User: The target is the Trp repressor from Gammaproteobacteria.

Target sequence: MKRRSLEPLQPRAQAEEGLCRALLAMRDVGEMRAFLRDLCTPAEVEALVDRWSVVPHLLAGTPYREIHDLTAVSITTVGRVARYLNQGNGGYLAAAARAQQSRKPRRAADASIEPGLSCRAADAKAKPDKPRRAAQVRA

Starting nanobody, numbered sequentially along the chain: EVQLVESGGGLVQPGGSLTLSCAASGFTFSDYNMAWYRQAPGKKRELVAFINARGHTYYMDSVKGRFTISRDNAKNSVYLQMNSLRAEDTAVYYCAAEIESEEEPSWGQGTLVTVSS

Advisor: Every structure and outcome here is computed, and none comes from a measurement.

User: What happens with serine in place of the binder's Arg54?

Advisor: Arg54, in CDR2, rests against target Gln87 and hydrogen-bonds to its backbone. The candidate greatly underperforms the starting design in silico. No reliable pose emerges, but serine may be too short to cover Gln87. The starting sequence remains the working design.

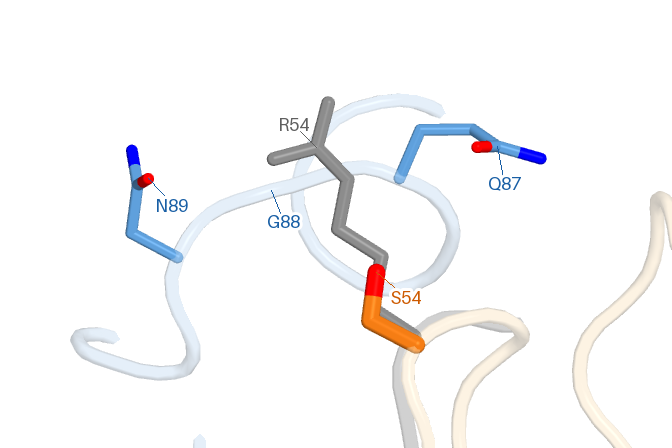
Serine (orange) in place of Arg54 (gray), overlaid on the earlier pose beside target Gln87, Gly88 and Asn89 (blue). These views use one predicted model apiece and draw its polar contacts as dashes; the text follows the consensus of the predictions, so the two can differ.

User: What about tryptophan in place of Asn33, methionine in place of Arg54 and leucine in place of Tyr58?

Advisor: Asn33, in CDR1, contacts target Asn86, and Arg54 contacts target Gln87. Tyr58, in CDR2, lies on target Leu59, Leu93, Ala96 and Ala97 and hydrogen-bonds to Gln100. This candidate outperforms by a wide margin in silico and becomes the working design.

In a shifted pose, Trp33 keeps the packing and backbone hydrogen bond with target Asn86, Met54 covers target Gln87, and binder Leu58 meets target Leu59, Leu93 and Ala97. Burying more nonpolar surface may help, though no single substitution can be credited.

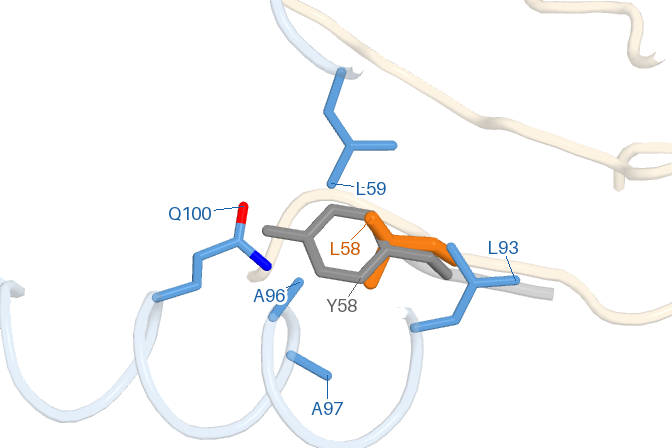
Leucine in place of Tyr58, with target Leu59, Leu93, Ala97 and Gln100.

User: Suppose the binder takes tyrosine in place of Leu58, and leucine in place of both Glu100 and Glu103.

Advisor: Binder Leu58 sits on that hydrophobic patch. In CDR3, Glu100 forms a salt bridge with target Arg83, and Glu103 pairs backbones with target Tyr64. Performance in silico is about level, so the working design stays. Tyr58 regains its bond to target Gln100, the salt bridge disappears, and Leu103 preserves the backbone pairing. Neither glutamate side chain seems essential, although opposing effects could cancel.

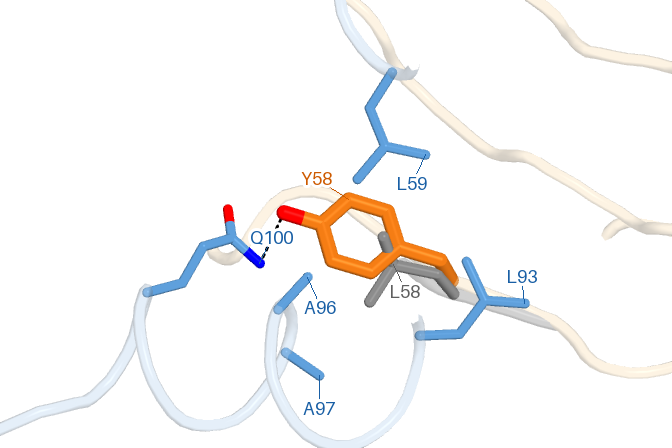
Tyrosine in place of binder Leu58, with target Leu59, Ala96, Ala97 and Gln100.

User: And glutamine in place of Trp33, threonine in place of Asn52 and leucine in place of Met54?

Advisor: Trp33 and Met54 touch target Asn86 and Gln87 respectively, while Asn52, in CDR2, hydrogen-bonds to the target backbone at Leu85 and Asn86. In silico, the combination underperforms heavily and is dropped. All three new residues reach the target in an altered pose, but Thr52 lacks those backbone bonds, a plausible part of the cost.

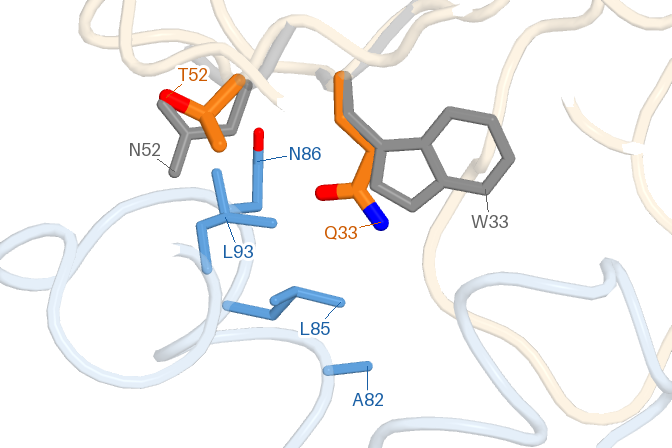
Threonine in place of Asn52 and glutamine in place of Trp33 near target Leu85 and Asn86, with the old binder overlaid on the new pose.

User: How about histidine in place of Tyr32, with leucine in place of both Trp33 and His56?

Advisor: Tyr32, in CDR1, grazes target Asn86, which Trp33 lies against. His56, in CDR2, covers target Asn89 and Gly90. This candidate underperforms severely in silico and is set aside. Losing tryptophan's broad surface may contribute, but there is no dependable pose to show it.

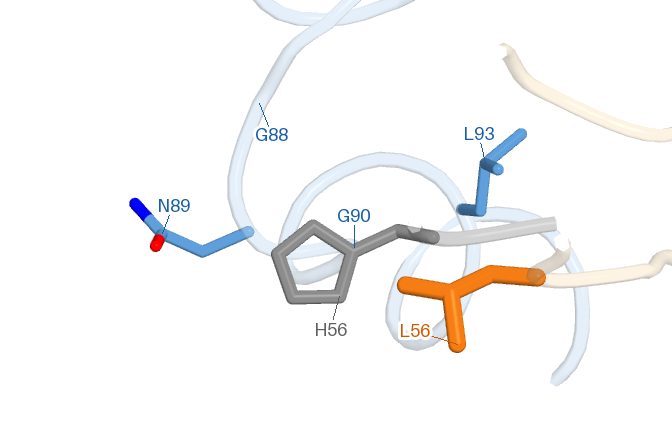
Leucine in place of His56, with target Gly88, Asn89, Gly90 and Leu93.

User: What if histidine in place of Tyr32 comes with leucine in place of Asn52 and isoleucine in place of Glu104?

Advisor: Tyr32 brushes target Asn86, Asn52 bonds to the backbone there, and Glu104, in CDR3, touches target Pro63. The working design far outperforms this candidate in silico and is kept. The variant cannot be placed with confidence. Leucine's side chain cannot hydrogen-bond, which again suggests a need for Asn52.

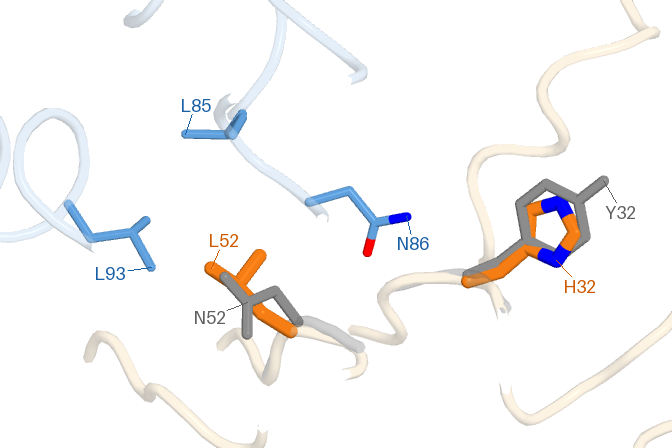
Leucine in place of Asn52 and histidine in place of Tyr32, overlaid on the earlier pose by target Leu85 and Asn86.

User: Within CDR3, what about threonine in place of Glu103 and arginine in place of both Glu104 and Pro105?

Advisor: These residues meet target Tyr64, Pro63 and Gly61, respectively. The candidate underperforms in silico and is not kept. As the pose moves, Arg105 bonds to the backbone of target Leu58, but Thr103 loses the backbone pairing with target Tyr64 and Arg104 finds no lasting partner. The loop probably fits less closely.

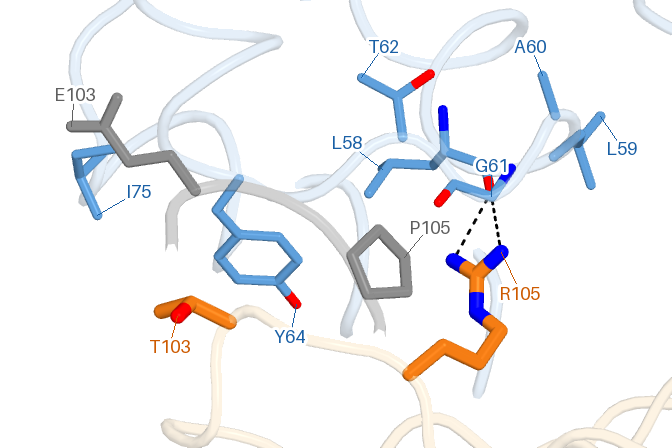
Arginine in place of Pro105 and threonine in place of Glu103, with target Leu58, Gly61 and Tyr64.

User: Consider histidine in place of Ala53, glutamine in place of Tyr59 and tryptophan in place of Glu100.

Advisor: In CDR2, the backbones of Ala53 and Tyr59 bond to target Asn86 and Gln100, respectively. Binder Glu100 pairs with target Arg83. In silico the candidate underperforms sharply, leaving the working design unchanged. No trustworthy pose results, so crowding at position 53 is only one possibility.

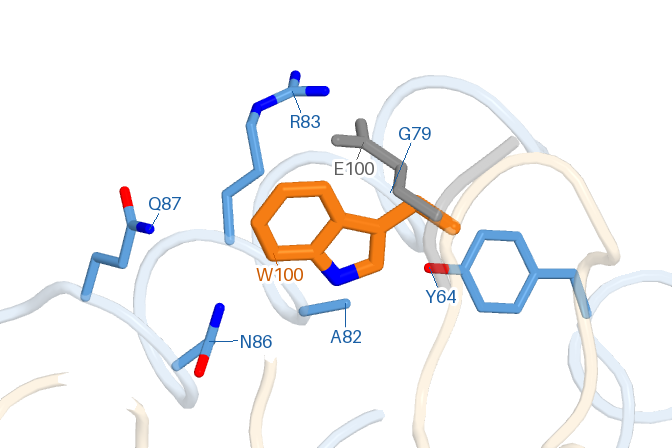
Tryptophan in place of Glu100, overlaid on the earlier pose near target Tyr64, Ala82, Arg83 and Asn86.

User: What about leucine in place of both Trp33 and Ala53, plus isoleucine in place of Tyr59?

Advisor: Trp33 and Ala53 both engage target Asn86, and Tyr59 bonds through its backbone to target Gln100. This set also greatly underperforms in silico and is discarded. Its placement is uncertain, but shrinking one neighbor of Asn86 while enlarging another may spoil the fit.

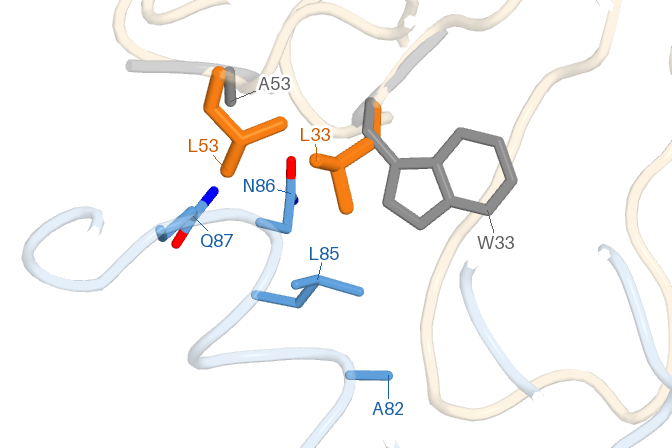
Leucine in place of Trp33 and Ala53, overlaid on the earlier pose by target Ala82, Leu85, Asn86 and Gln87.

User: And glutamine in place of His56, alone?

Advisor: His56 leans on the target loop at Asn89 and Gly90. The substitution outperforms in silico and joins the working design. The pose adjusts, Gln56 only skims target Gly88, Asn89, Gly90 and Leu93, and binder Asp31 loses a bond to target Gln87. These contacts do not explain the gain.

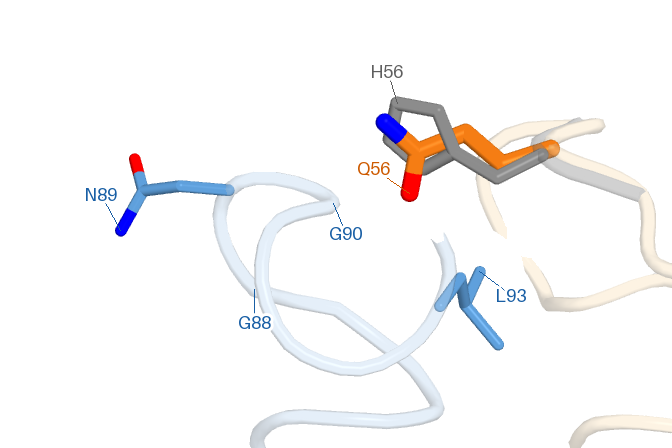
Glutamine in place of His56, with target Gly88, Asn89, Gly90 and Leu93.

User: What does tryptophan in place of Glu98 do?

Advisor: Glu98, in CDR3, touches and hydrogen-bonds to target Tyr64. The candidate roughly matches the working design in silico and is not adopted. Trp98 spreads over target Leu58, Gly61, Thr62 and Tyr64, but the pose shifts and binder Ala53 loses its backbone pairing with target Asn86. Added packing may just offset the lost bonds.

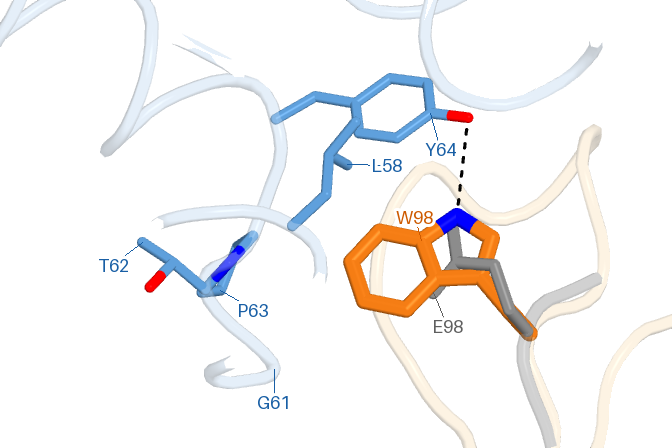
Tryptophan in place of Glu98 near target Leu58, Gly61 and Tyr64, with the old binder overlaid on the new pose.

User: How about glutamine in place of Trp33, tryptophan in place of Glu100 and asparagine in place of Glu103?

Advisor: Their current target partners are Asn86, Arg83 and Tyr64, respectively. The trio underperforms in silico, so the working design stands. In a changed pose, Gln33 and Asn103 retain backbone bonds, while Trp100 merely brushes target Gln136. Reduced packing may be responsible, including lost contact between binder Leu58 and target Leu59.

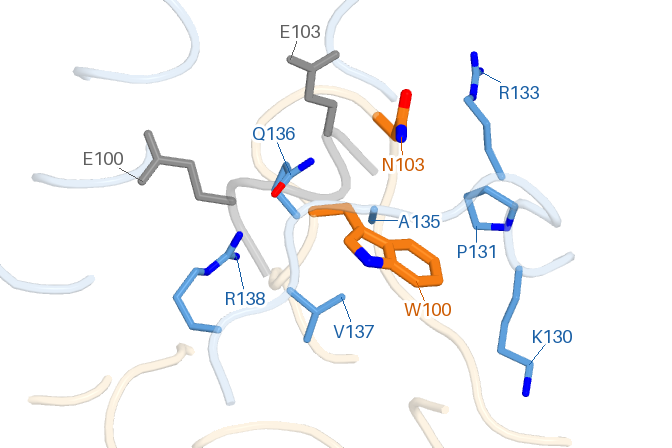
Tryptophan in place of Glu100 and asparagine in place of Glu103, with target Ala135, Gln136 and Val137 and the old binder overlaid on the new pose.

User: What about asparagine in place of Ala53?

Advisor: Ala53 pairs backbones with target Asn86 and touches Gln87. In silico, this substitution underperforms by a large margin and is left out. Asn53 gains a hydrogen bond to target Gln87, but the binder moves and the backbone pairing goes. As with histidine and leucine here, the side chain may be too large.

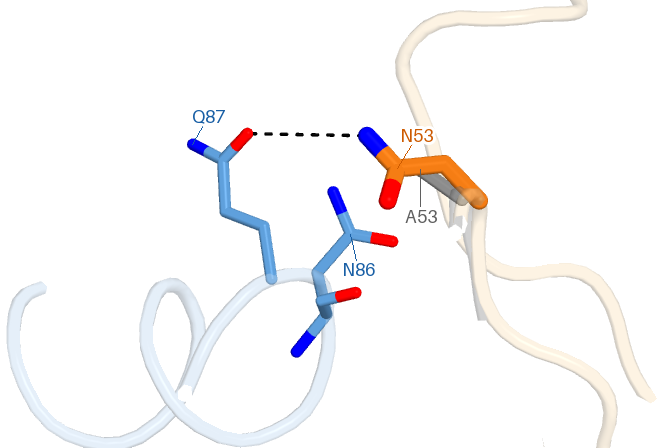
Asparagine in place of Ala53, with target Asn86 and Gln87.

User: And glutamine in place of Trp33 by itself?

Advisor: Trp33 holds target Asn86 through packing and a backbone bond. Glutamine underperforms in silico, so tryptophan stays. Gln33 adds a hydrogen bond to Asn86, yet binder Phe50 and Glu98 lose packing against target Leu85 and Tyr64, respectively. Aromatic bulk seems more useful here than another polar contact.

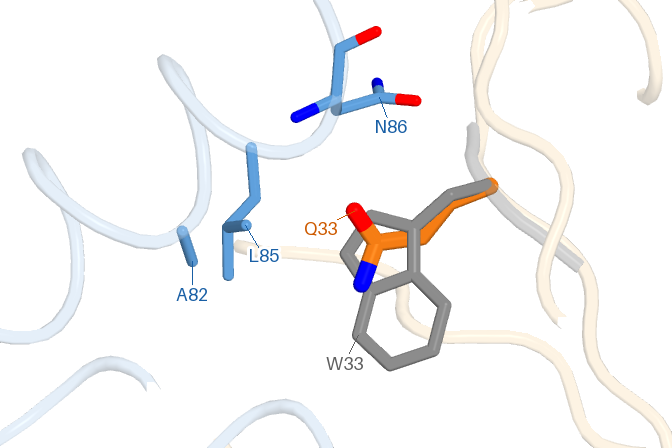
Glutamine in place of Trp33 near target Ala82, Leu85 and Asn86, with the old binder overlaid on the new pose.

User: What about serine in place of Ala53, tryptophan in place of Glu98 and asparagine in place of Ile99?

Advisor: Ala53 meets target Asn86 and Gln87, Glu98 meets target Tyr64, and Ile99, in CDR3, has no consistent contact. This candidate outperforms in silico and becomes the working design. Ser53 hydrogen-bonds to both backbone and side chain of target Asn86, Trp98 covers target Leu58 and Gly61 through Tyr64, and Asn99 grazes target Tyr64 and Asn86. Since Trp98 alone makes little difference, the gain probably involves one or both of its companions.

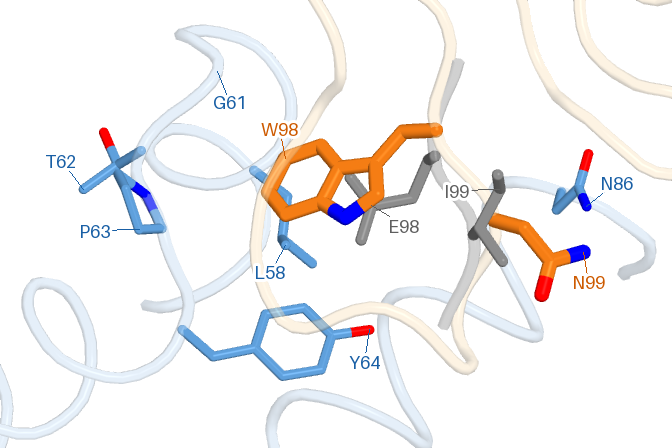
Tryptophan in place of Glu98 and asparagine in place of Ile99, with target Leu58, Pro63, Tyr64 and Asn86.

User: Which design is best overall, and what does this target want?

Advisor: That working design is best, far outperforming the start in silico with a confidently predicted interface. It carries Trp33, Ser53, Met54, Gln56, Leu58, Trp98 and Asn99.

Final sequence: EVQLVESGGGLVQPGGSLTLSCAASGFTFSDYWMAWYRQAPGKKRELVAFINSMGQTLYMDSVKGRFTISRDNAKNSVYLQMNSLRAEDTAVYYCAAWNESEEEPSWGQGTLVTVSS

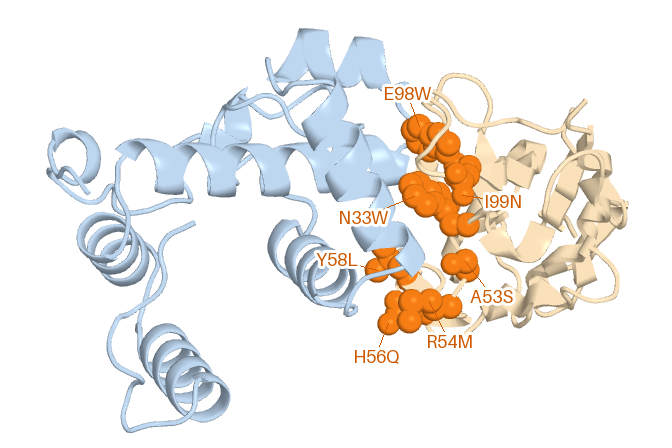
The final complex, with the target pale blue, the binder pale orange and side chains that differ from the start as orange spheres.

The predictions favor a close fit around target Asn86, using tryptophan at binder position 33, hydrogen-bonding asparagine at 52 and small alanine or serine at 53. A long side chain at 54, such as methionine, covers target Gln87, and glutamine is preferred to histidine at 56.

The target's hydrophobic patch of Leu59, Leu93 and Ala97 takes binder Leu47, Phe50 and Leu58. Its stretch from Leu59 to Tyr64 takes hydrogen bonds from binder Tyr37 and the Glu103 backbone, plus packing from Trp98, Glu104 and Pro105.

Single substitutions argue against serine at binder position 54, asparagine at 53 and glutamine at 33. With less certainty, because the changes come in groups, the predictions also disfavor replacing Asn52, putting bulky residues at 53 and introducing arginines at 104 and 105.